Target, a YetF domain-containing protein from Erysipelothrix rhusiopathiae: MGKKIRKIIDGEPILLYYNDNFIITNLKKSNLSVADFYYSMRMKGIQTPQIFPKAELLPNGQIALIESKVDELNYLVISNGKFNKNEIELAGLKEEFILNDIGIQDVKEISSCEYTNGTYRYTKY

Starting minibinder: SPNEEPLFVDEDNKVAFVYDRKEKKYKVYLYLDDGGKDVPFLPKQSKSRDKAERFLSKFLYAANQ

Predicted structure:
């Protein structure tokens, strides 16, 4: 055992967390628990971790947290003709109002719909 | 705290789900070791019970993998 750390310096950041979702396969590959993840936030002096929509493991072994204002977060509220219920809830929206707001009658017509701070952007099939 | 009603506790994963009557929010606490004491950390809070419970479910699923 000549080296203390063998997993760092792989060149690319590794996504660990995105919008309340833990990327479990990447946590496992990095030998990190969810507790380790939040422990790193405490070590950084972060008191409100939910304001960070994204976290990556850097090649140097540190976790990088992406701070963004809540009203600047982008929510994928519809994909593949279906509502993404978790994203809709996070955005503070209701399903029944989304279609009315964008003027579409059938969600199955929509390949993607994104929401940022009062603005919808969508693509139809 | 005296304003917090416990709704669910998982002692193995060191997590508590509570309702804060003063702030009128649901909170998911994670208890992390700090100098031999379990100190609360607050990964998630929301006025919506559903949002806080969905986070709790995702946390517990990931924690048990």
């Amino acid at each position: 055992m000549g080296k203390k750390i063998r997993k760092i310096i792989d060149g690319e950041p590794i996504l660990l967390y995105y919008n309340d979702n833990f990327i479990i396969t990447n946590l496992k590959k990095s030998n990190l628990s969810v507790a380790d993840f939040y422990y790193s936030m405490r070590m950084k002096g972060i008191q409100t971790p939910q304001i960070f929509p994204k976290a990556e493991l850097l090649p140097n072994g540190q976790i990088a947290l992406i701070e963004s204002k809540v009203d600047e977060l982008n929510y994928l509220v519809i994909s593949n003709g279906k509502f993404n219920k978790n994203e809709i809830e996070l955005a503070g929206l209701k399903e029944e109002f989304i279609l009315n707001d964008i003027g579409i009658q059938d969600v199955k017509e929509i390949s993607s719909c994104e929401y940022t701070n009062g603005t919808y952007r969508y693509t139809k099939y | 705290s005296p304003n917090e009603e416990p709704l669910f506790v998982d002692e193995d994963n060191k997590v508590a789900f509570v309702y804060d009557r003063k702030e009128k929010k649901y909170k998911v606490y994670l208890y992390l070791d700090d100098g031999g004491k379990d100190v609360p950390f607050l990964p998630k809070q929301s006025k919506s019970r559903d949002k806080a419970e969905r986070f709790l479910s995702k946390f517990l699923y990931a924690a048990n993998q």

The site combines the target's helical Ile24, Val34, Tyr38, Tyr39, Met41, Arg42, Pro49 and Gln50 with its loop residues Asp20, Asn21 and Phe22. The binder meets it with strands 3 and 4 and its helix. All structures and binding outcomes here are computed, not measured. Each mutant is built from the best so far, the working design, and compared with it.

## Mutant 1

Binder Asp33 grazes target Tyr39 and Arg42, while helix residue Lys58 hydrogen-bonds to target Asn21. What does D33L/K58N do?

Prediction: The modelled interface deteriorates sharply, leaving no reliable pose. Shortening the lysine or losing the acid near target Arg42 could be responsible.

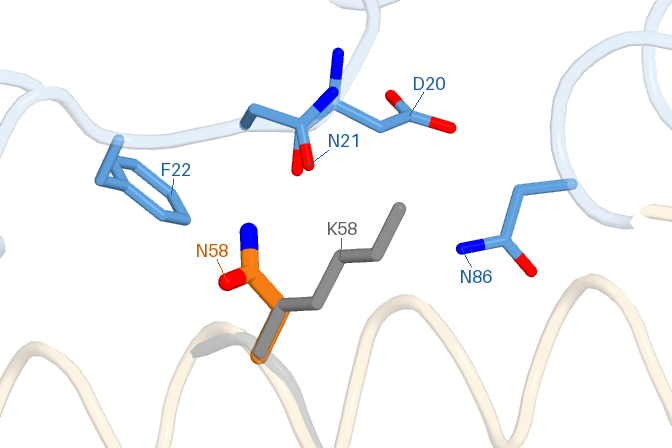
K58N beside target Asn21, with old side chains gray, new ones orange and target residues blue. Dashes in these pictures mark polar contacts in a single prediction; some don't hold up in repeat predictions, and the text doesn't count them.

## Mutant 2

On strand 4, Phe41 lies against target Tyr38, Met41, Arg42 and Pro49, and Lys44 forms a salt bridge with target Asp20. How does F41Y/K44Y fare?

Prediction: Predicted binding is weaker. Tyr41 hydrogen-bonds to the target's Ile46 backbone but leaves Met41 and Pro49, while Tyr44 trades the salt bridge for packing on target Gln50. Binder Phe55 also loses its contacts, suggesting a shifted fit.

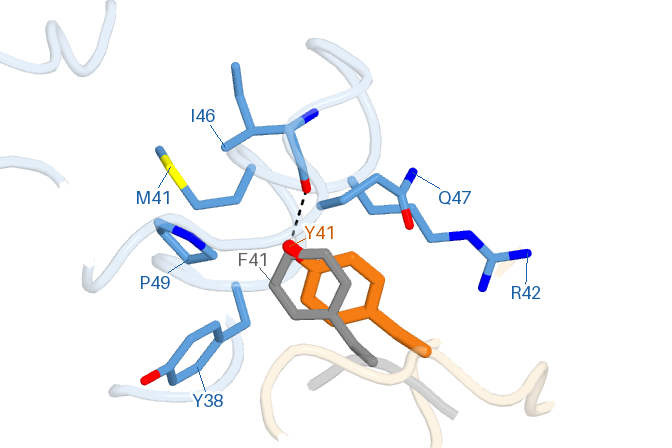
F41Y near target Tyr38, Arg42 and Ile46.

## Mutant 3

Leu32 on strand 3 nestles against target Tyr38, Tyr39 and Arg42; helix residue Arg54 has no steady partner. What follows from L32Q/R54G?

Prediction: A much weaker binder is expected, with no trustworthy pose. Glutamine may suit the aromatic surface poorly, and glycine may loosen the helix.

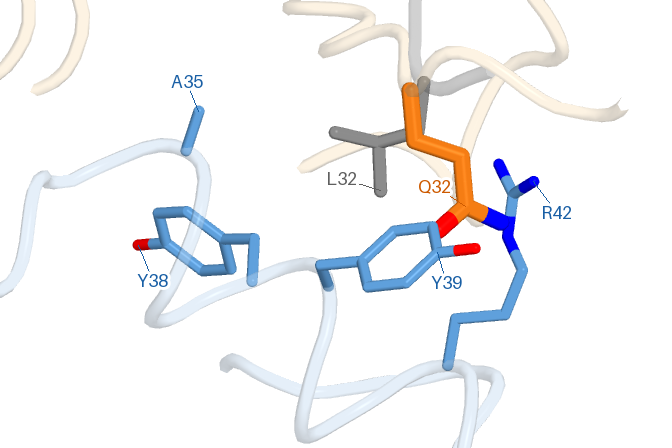
L32Q near target Tyr38, Tyr39 and Arg42.

## Mutant 4

F41L/S48G changes the ring beside target Tyr38 and Pro49, plus a loop serine without lasting contact. What happens?

Prediction: The pair is predicted to impair binding severely, and docking is uncertain. Leucine probably covers less of the pocket than a ring.

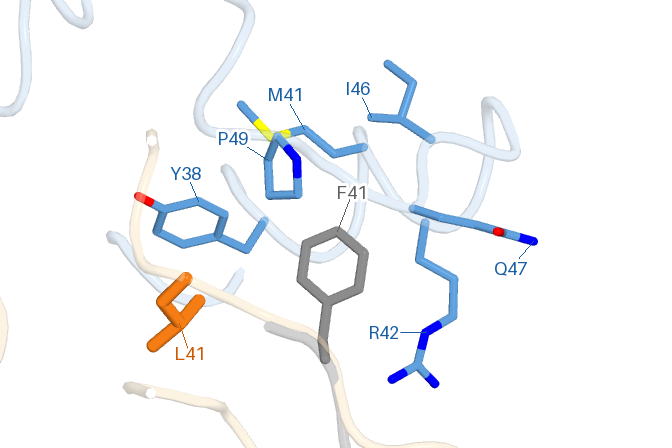
F41L among target Tyr38, Met41 and Pro49.

## Mutant 5

Helix residue Phe59 touches target Phe22, Val34 and Tyr38. How does D33F/S48Y/F59I, which also alters two peripheral positions, compare?

Prediction: Modelled binding is far weaker, without a dependable pose. Beta-branched isoleucine may fit the helix badly, though either new ring could also interfere.

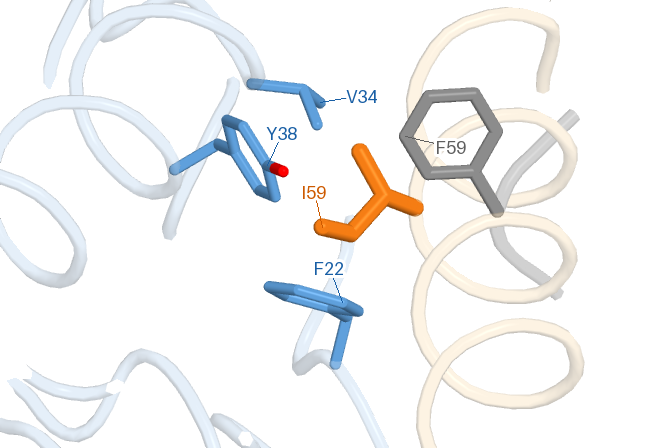
F59I near target Phe22, Val34 and Tyr38.

## Mutant 6

Binder Lys44 pairs with target Asp20, and Ala62 in the helix rests on target Phe22 and Ile24. What about K44S/A62W?

Prediction: The modelled interface deteriorates greatly, and no pose is convincing. Tryptophan plausibly overcrowds alanine's space, while serine gives up the charge pair.

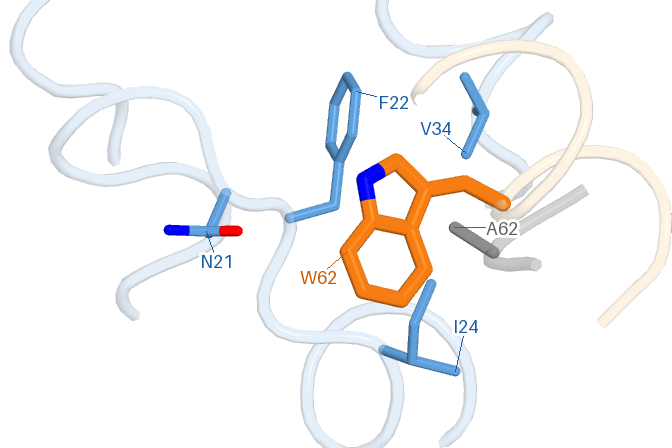
A62W beside target Phe22 and Ile24.

## Mutant 7

Binder Phe41 and Pro43 both lean on target Tyr38. What is the effect of F41H/P43V?

Prediction: Predicted binding falls steeply, with no settled pose. The smaller, more polar histidine may fill the pocket poorly; valine's part is unresolved.

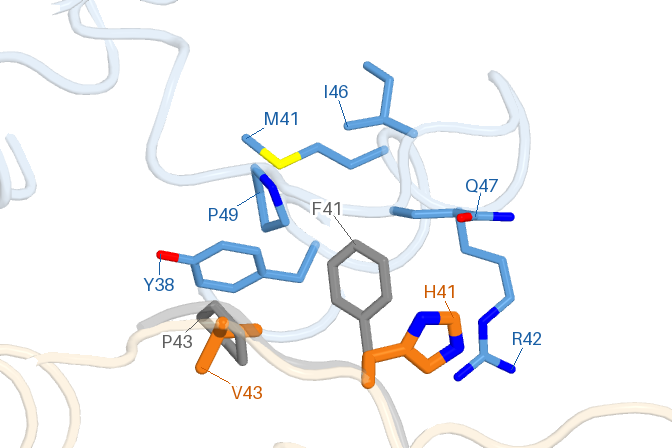
F41H/P43V around target Tyr38 and Arg42.

## Mutant 8

Along the helix, Asp50 has no steady contact, Lys58 bonds to target Asn21, and Ala63 brushes target Val34. How does D50N/K58V/A63I perform?

Prediction: This is expected to be a weaker binder. Ile63 packs against target Val34, but Val58 scarcely reaches target Asn21, and contacts with target Arg42 rearrange. The lost hydrogen bond may outweigh the added packing.

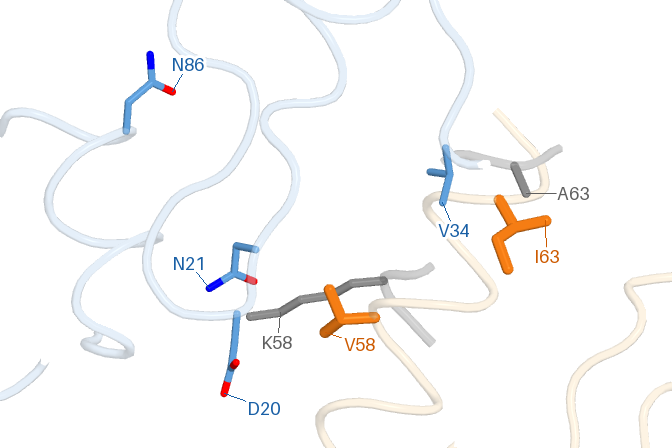
K58V and A63I near target Asn21 and Val34.

## Mutant 9

L32H/S48Y replaces the leucine on target Tyr38, Tyr39 and Arg42, along with the loop serine outside the interface. What results?

Prediction: Binding is predicted to be badly impaired, with no credible pose. Another polar side chain at 32 may be the cause, although Tyr48 cannot be excluded.

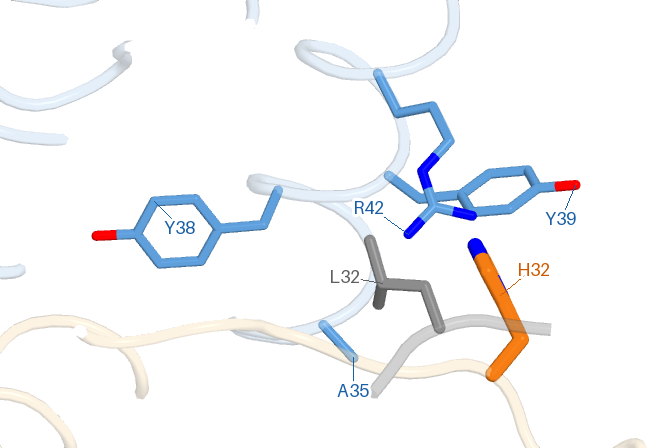
L32H against target Tyr38 and Tyr39.

## Mutant 10

Binder Phe59 spans target Phe22, Val34 and Tyr38, while Ala63 only skims that valine. What does F59L/A63M bring?

Prediction: The modelled interface improves greatly, and this becomes the working design. Leu59 keeps only target Phe22, while Met63 packs against target Val34. Two flexible, helix-friendly side chains may share this hydrophobic patch more comfortably, but neither is tested alone.

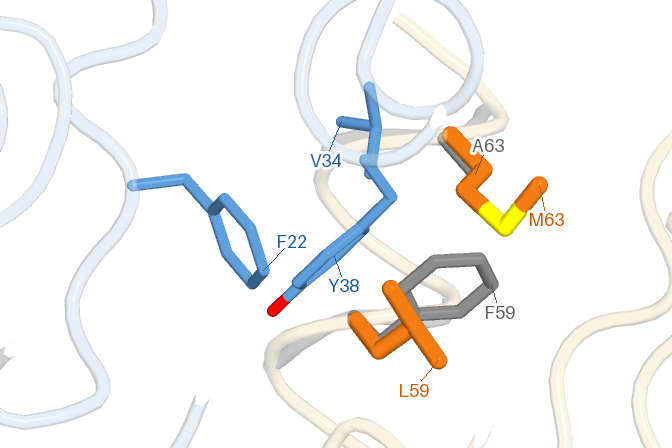
F59L/A63M facing target Phe22, Val34 and Tyr38.

## Mutant 11

Binder Leu32 now touches target Ala35 as well as Tyr38, Tyr39 and Arg42, and Met63 covers target Val34. How does L32D/M63Y do?

Prediction: Predicted binding is much weaker, and the placement is unreliable. Burying an acid is probably costly even near an arginine, and tyrosine may crowd the valine.

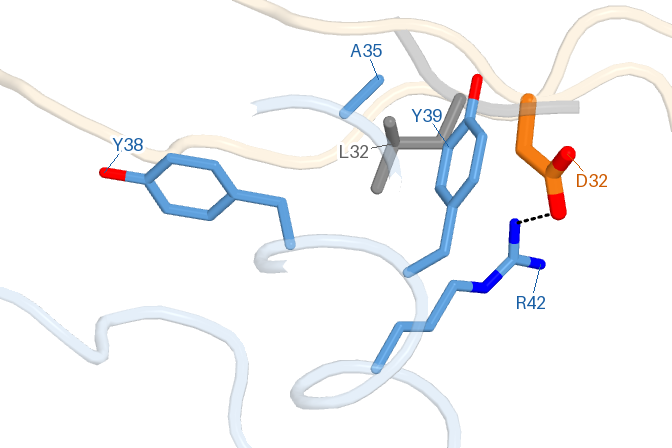
L32D near target Ala35, Tyr38, Tyr39 and Arg42.

## Mutant 12

Binder Leu30 and Leu32 both contact target Tyr38, while helix residue Phe55 sits on target Asp20 and Phe22. What comes of L30Q/L32S/F55I?

Prediction: A far weaker binder is expected, lacking a clear pose. The replacements likely strip away too much nonpolar surface.

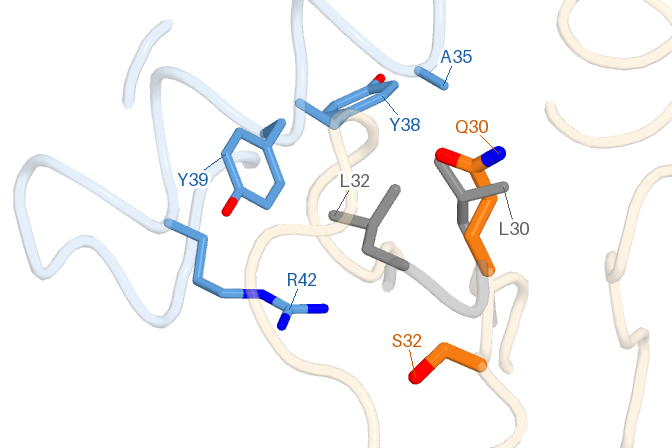
L32S and L30Q around target Tyr38.

## Mutant 13

Binder Leu30 packs against target Tyr38, and Arg54 now hydrogen-bonds to the backbone of target Asn100 and Asp101. What does L30K/R54E change?

Prediction: The modelled interface deteriorates markedly. Lys30 hardly meets the tyrosine, and Glu54 finds no steady partner. Lost packing and an acid facing target Asp101 may both contribute.

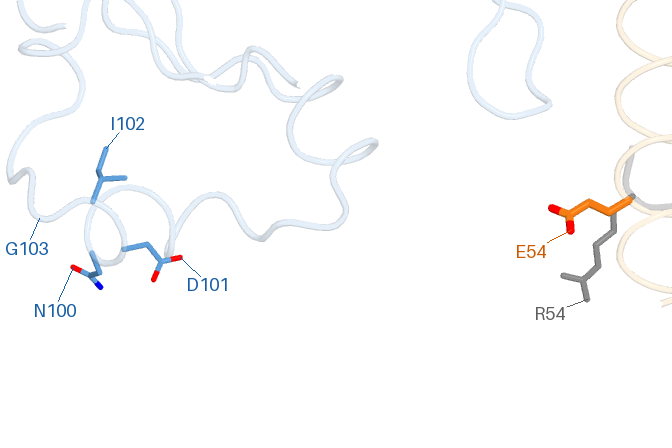
R54E near target Asn100 and Asp101.

## Mutant 14

Binder Phe41 occupies its pocket, Pro43 touches target Tyr38, and Lys44 contacts target Asp20 and Gln50. How does F41Y/P43T/K44Y compare?

Prediction: Predicted binding is stronger, and all three replacements join the working design. Tyr41 retains all four pocket contacts and hydrogen-bonds to the target's Ile46 backbone. Thr43 stays on target Tyr38, and Tyr44 packs against target Asp20 and Gln50. The same tyrosines lost ground in mutant 2, so Thr43 or the revised helix may help seat them.

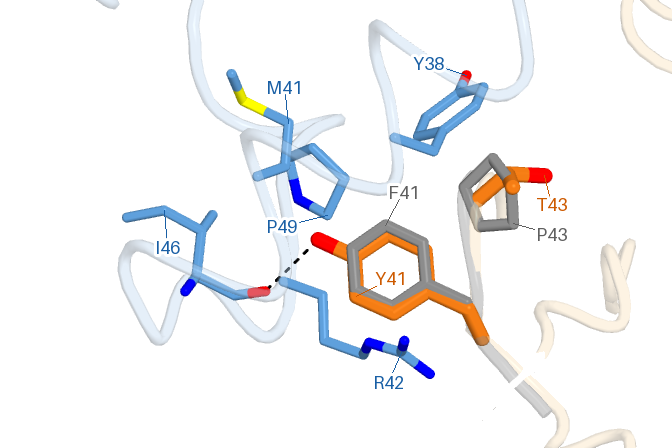
F41Y/P43T near target Tyr38, Met41 and Ile46.

## Mutant 15

Binder Asp33 makes backbone hydrogen bonds to target Tyr39 and Arg42, Tyr41 fills the pocket, and Ala62 meets target Phe22 and Ile24. What about D33E/Y41E/A62T?

Prediction: These replacements are predicted to impair binding. Glu33 preserves the bonds and Thr62 adds target Val34. Glu41 forms a salt bridge with target Arg42 but abandons the remaining pocket, apparently a poor exchange. Binder Phe55 and Leu59 also leave target Phe22.

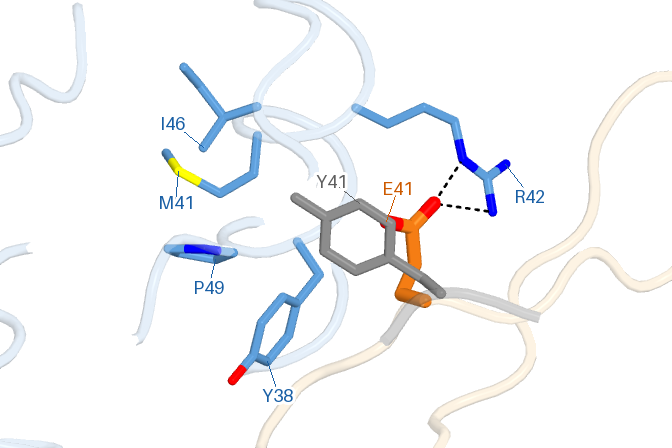
Y41E near target Tyr38 and Arg42.

## Mutant 16

K25Y/Y41H/K47Q alters two lysines without steady contacts and the tyrosine bonded to target Ile46. What is the result?

Prediction: Modelled binding weakens substantially. His41 keeps target Tyr38 and Met41 and bonds to the target's Gln47 backbone, but loses target Arg42, Ile46 and Pro49. As the other replacements stay off the target, the smaller ring is the likeliest cause.

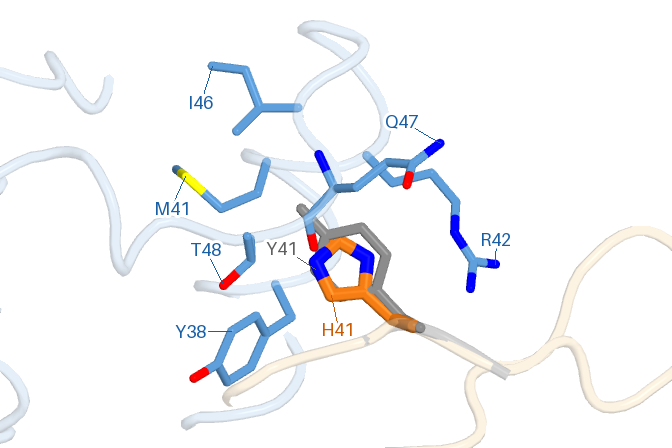
Y41H near target Tyr38, Met41 and Gln47.

## Mutant 17

Binder Glu23 makes no steady contact, Gln45 has a backbone hydrogen bond to target Gln50, and Phe55 covers target Asp20 and Phe22. How does E23I/Q45M/F55N fare?

Prediction: A weaker binder is expected. Met45 keeps the bond, but Asn55 only grazes target Tyr17 and Asp20. Binder Tyr44 and Leu59 each lose a contact too, suggesting that the ring supports its neighbours.

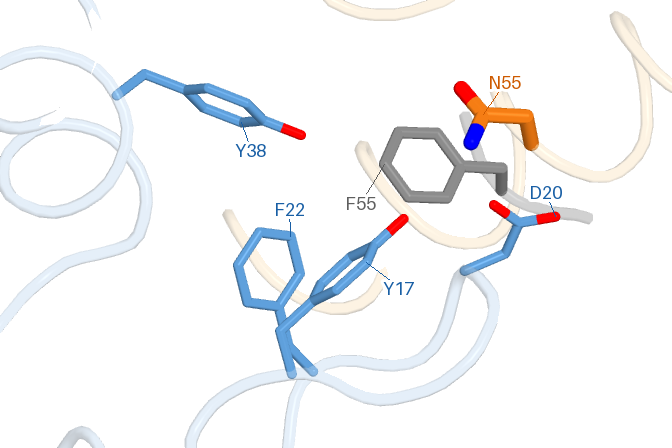
F55N near target Tyr17, Asp20 and Phe22.

## Mutant 18

Binder Asp33 bonds through its backbone to target Tyr39 and Arg42, and Leu59 rests against target Phe22. What does D33H/L59N do?

Prediction: The modelled interface deteriorates heavily, yielding no reliable pose. Polar asparagine probably suits the phenylalanine poorly, though histidine may contribute.

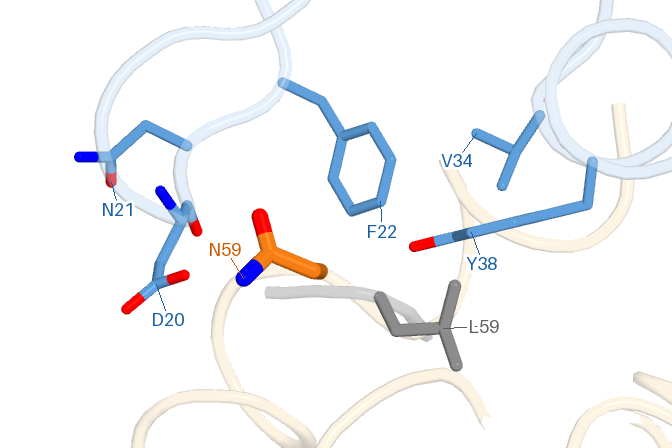
L59N beside target Phe22 and Val34.

## What the predictions favor

The best design is mutant 14, carrying F41Y/P43T/K44Y/F59L/A63M. Its interface is confidently modelled, and its predicted binding is far stronger than the start's.

Final sequence: SPNEEPLFVDEDNKVAFVYDRKEKKYKVYLYLDDGGKDVPYLTYQSKSRDKAERFLSKLLYAMNQ

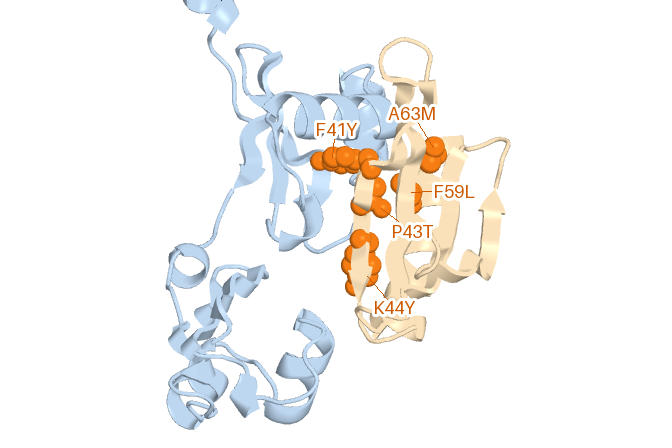
The final complex, with the target pale blue, the binder pale orange and changed side chains as orange spheres.

Because replacements always come in groups, individual preferences are inferred. On the strands, the predictions favor leucines at binder positions 30 and 32 against target Tyr38, and a large aromatic at 41 between target Tyr38, Met41, Arg42 and Pro49. Tyrosine there adds a backbone hydrogen bond and does best alongside Thr43, Tyr44 and the revised helix.

On the helix, they favor Phe55 and Leu59 against target Phe22, a long polar Lys58 reaching target Asn21, a small residue at 62, and flexible, nonpolar Met63 on target Val34.

They disfavor polar or charged side chains at 30, 32, 55 and 59, smaller residues at 41 or 58, bulky rings at 62 or 63, and trading broad packing for a single salt bridge.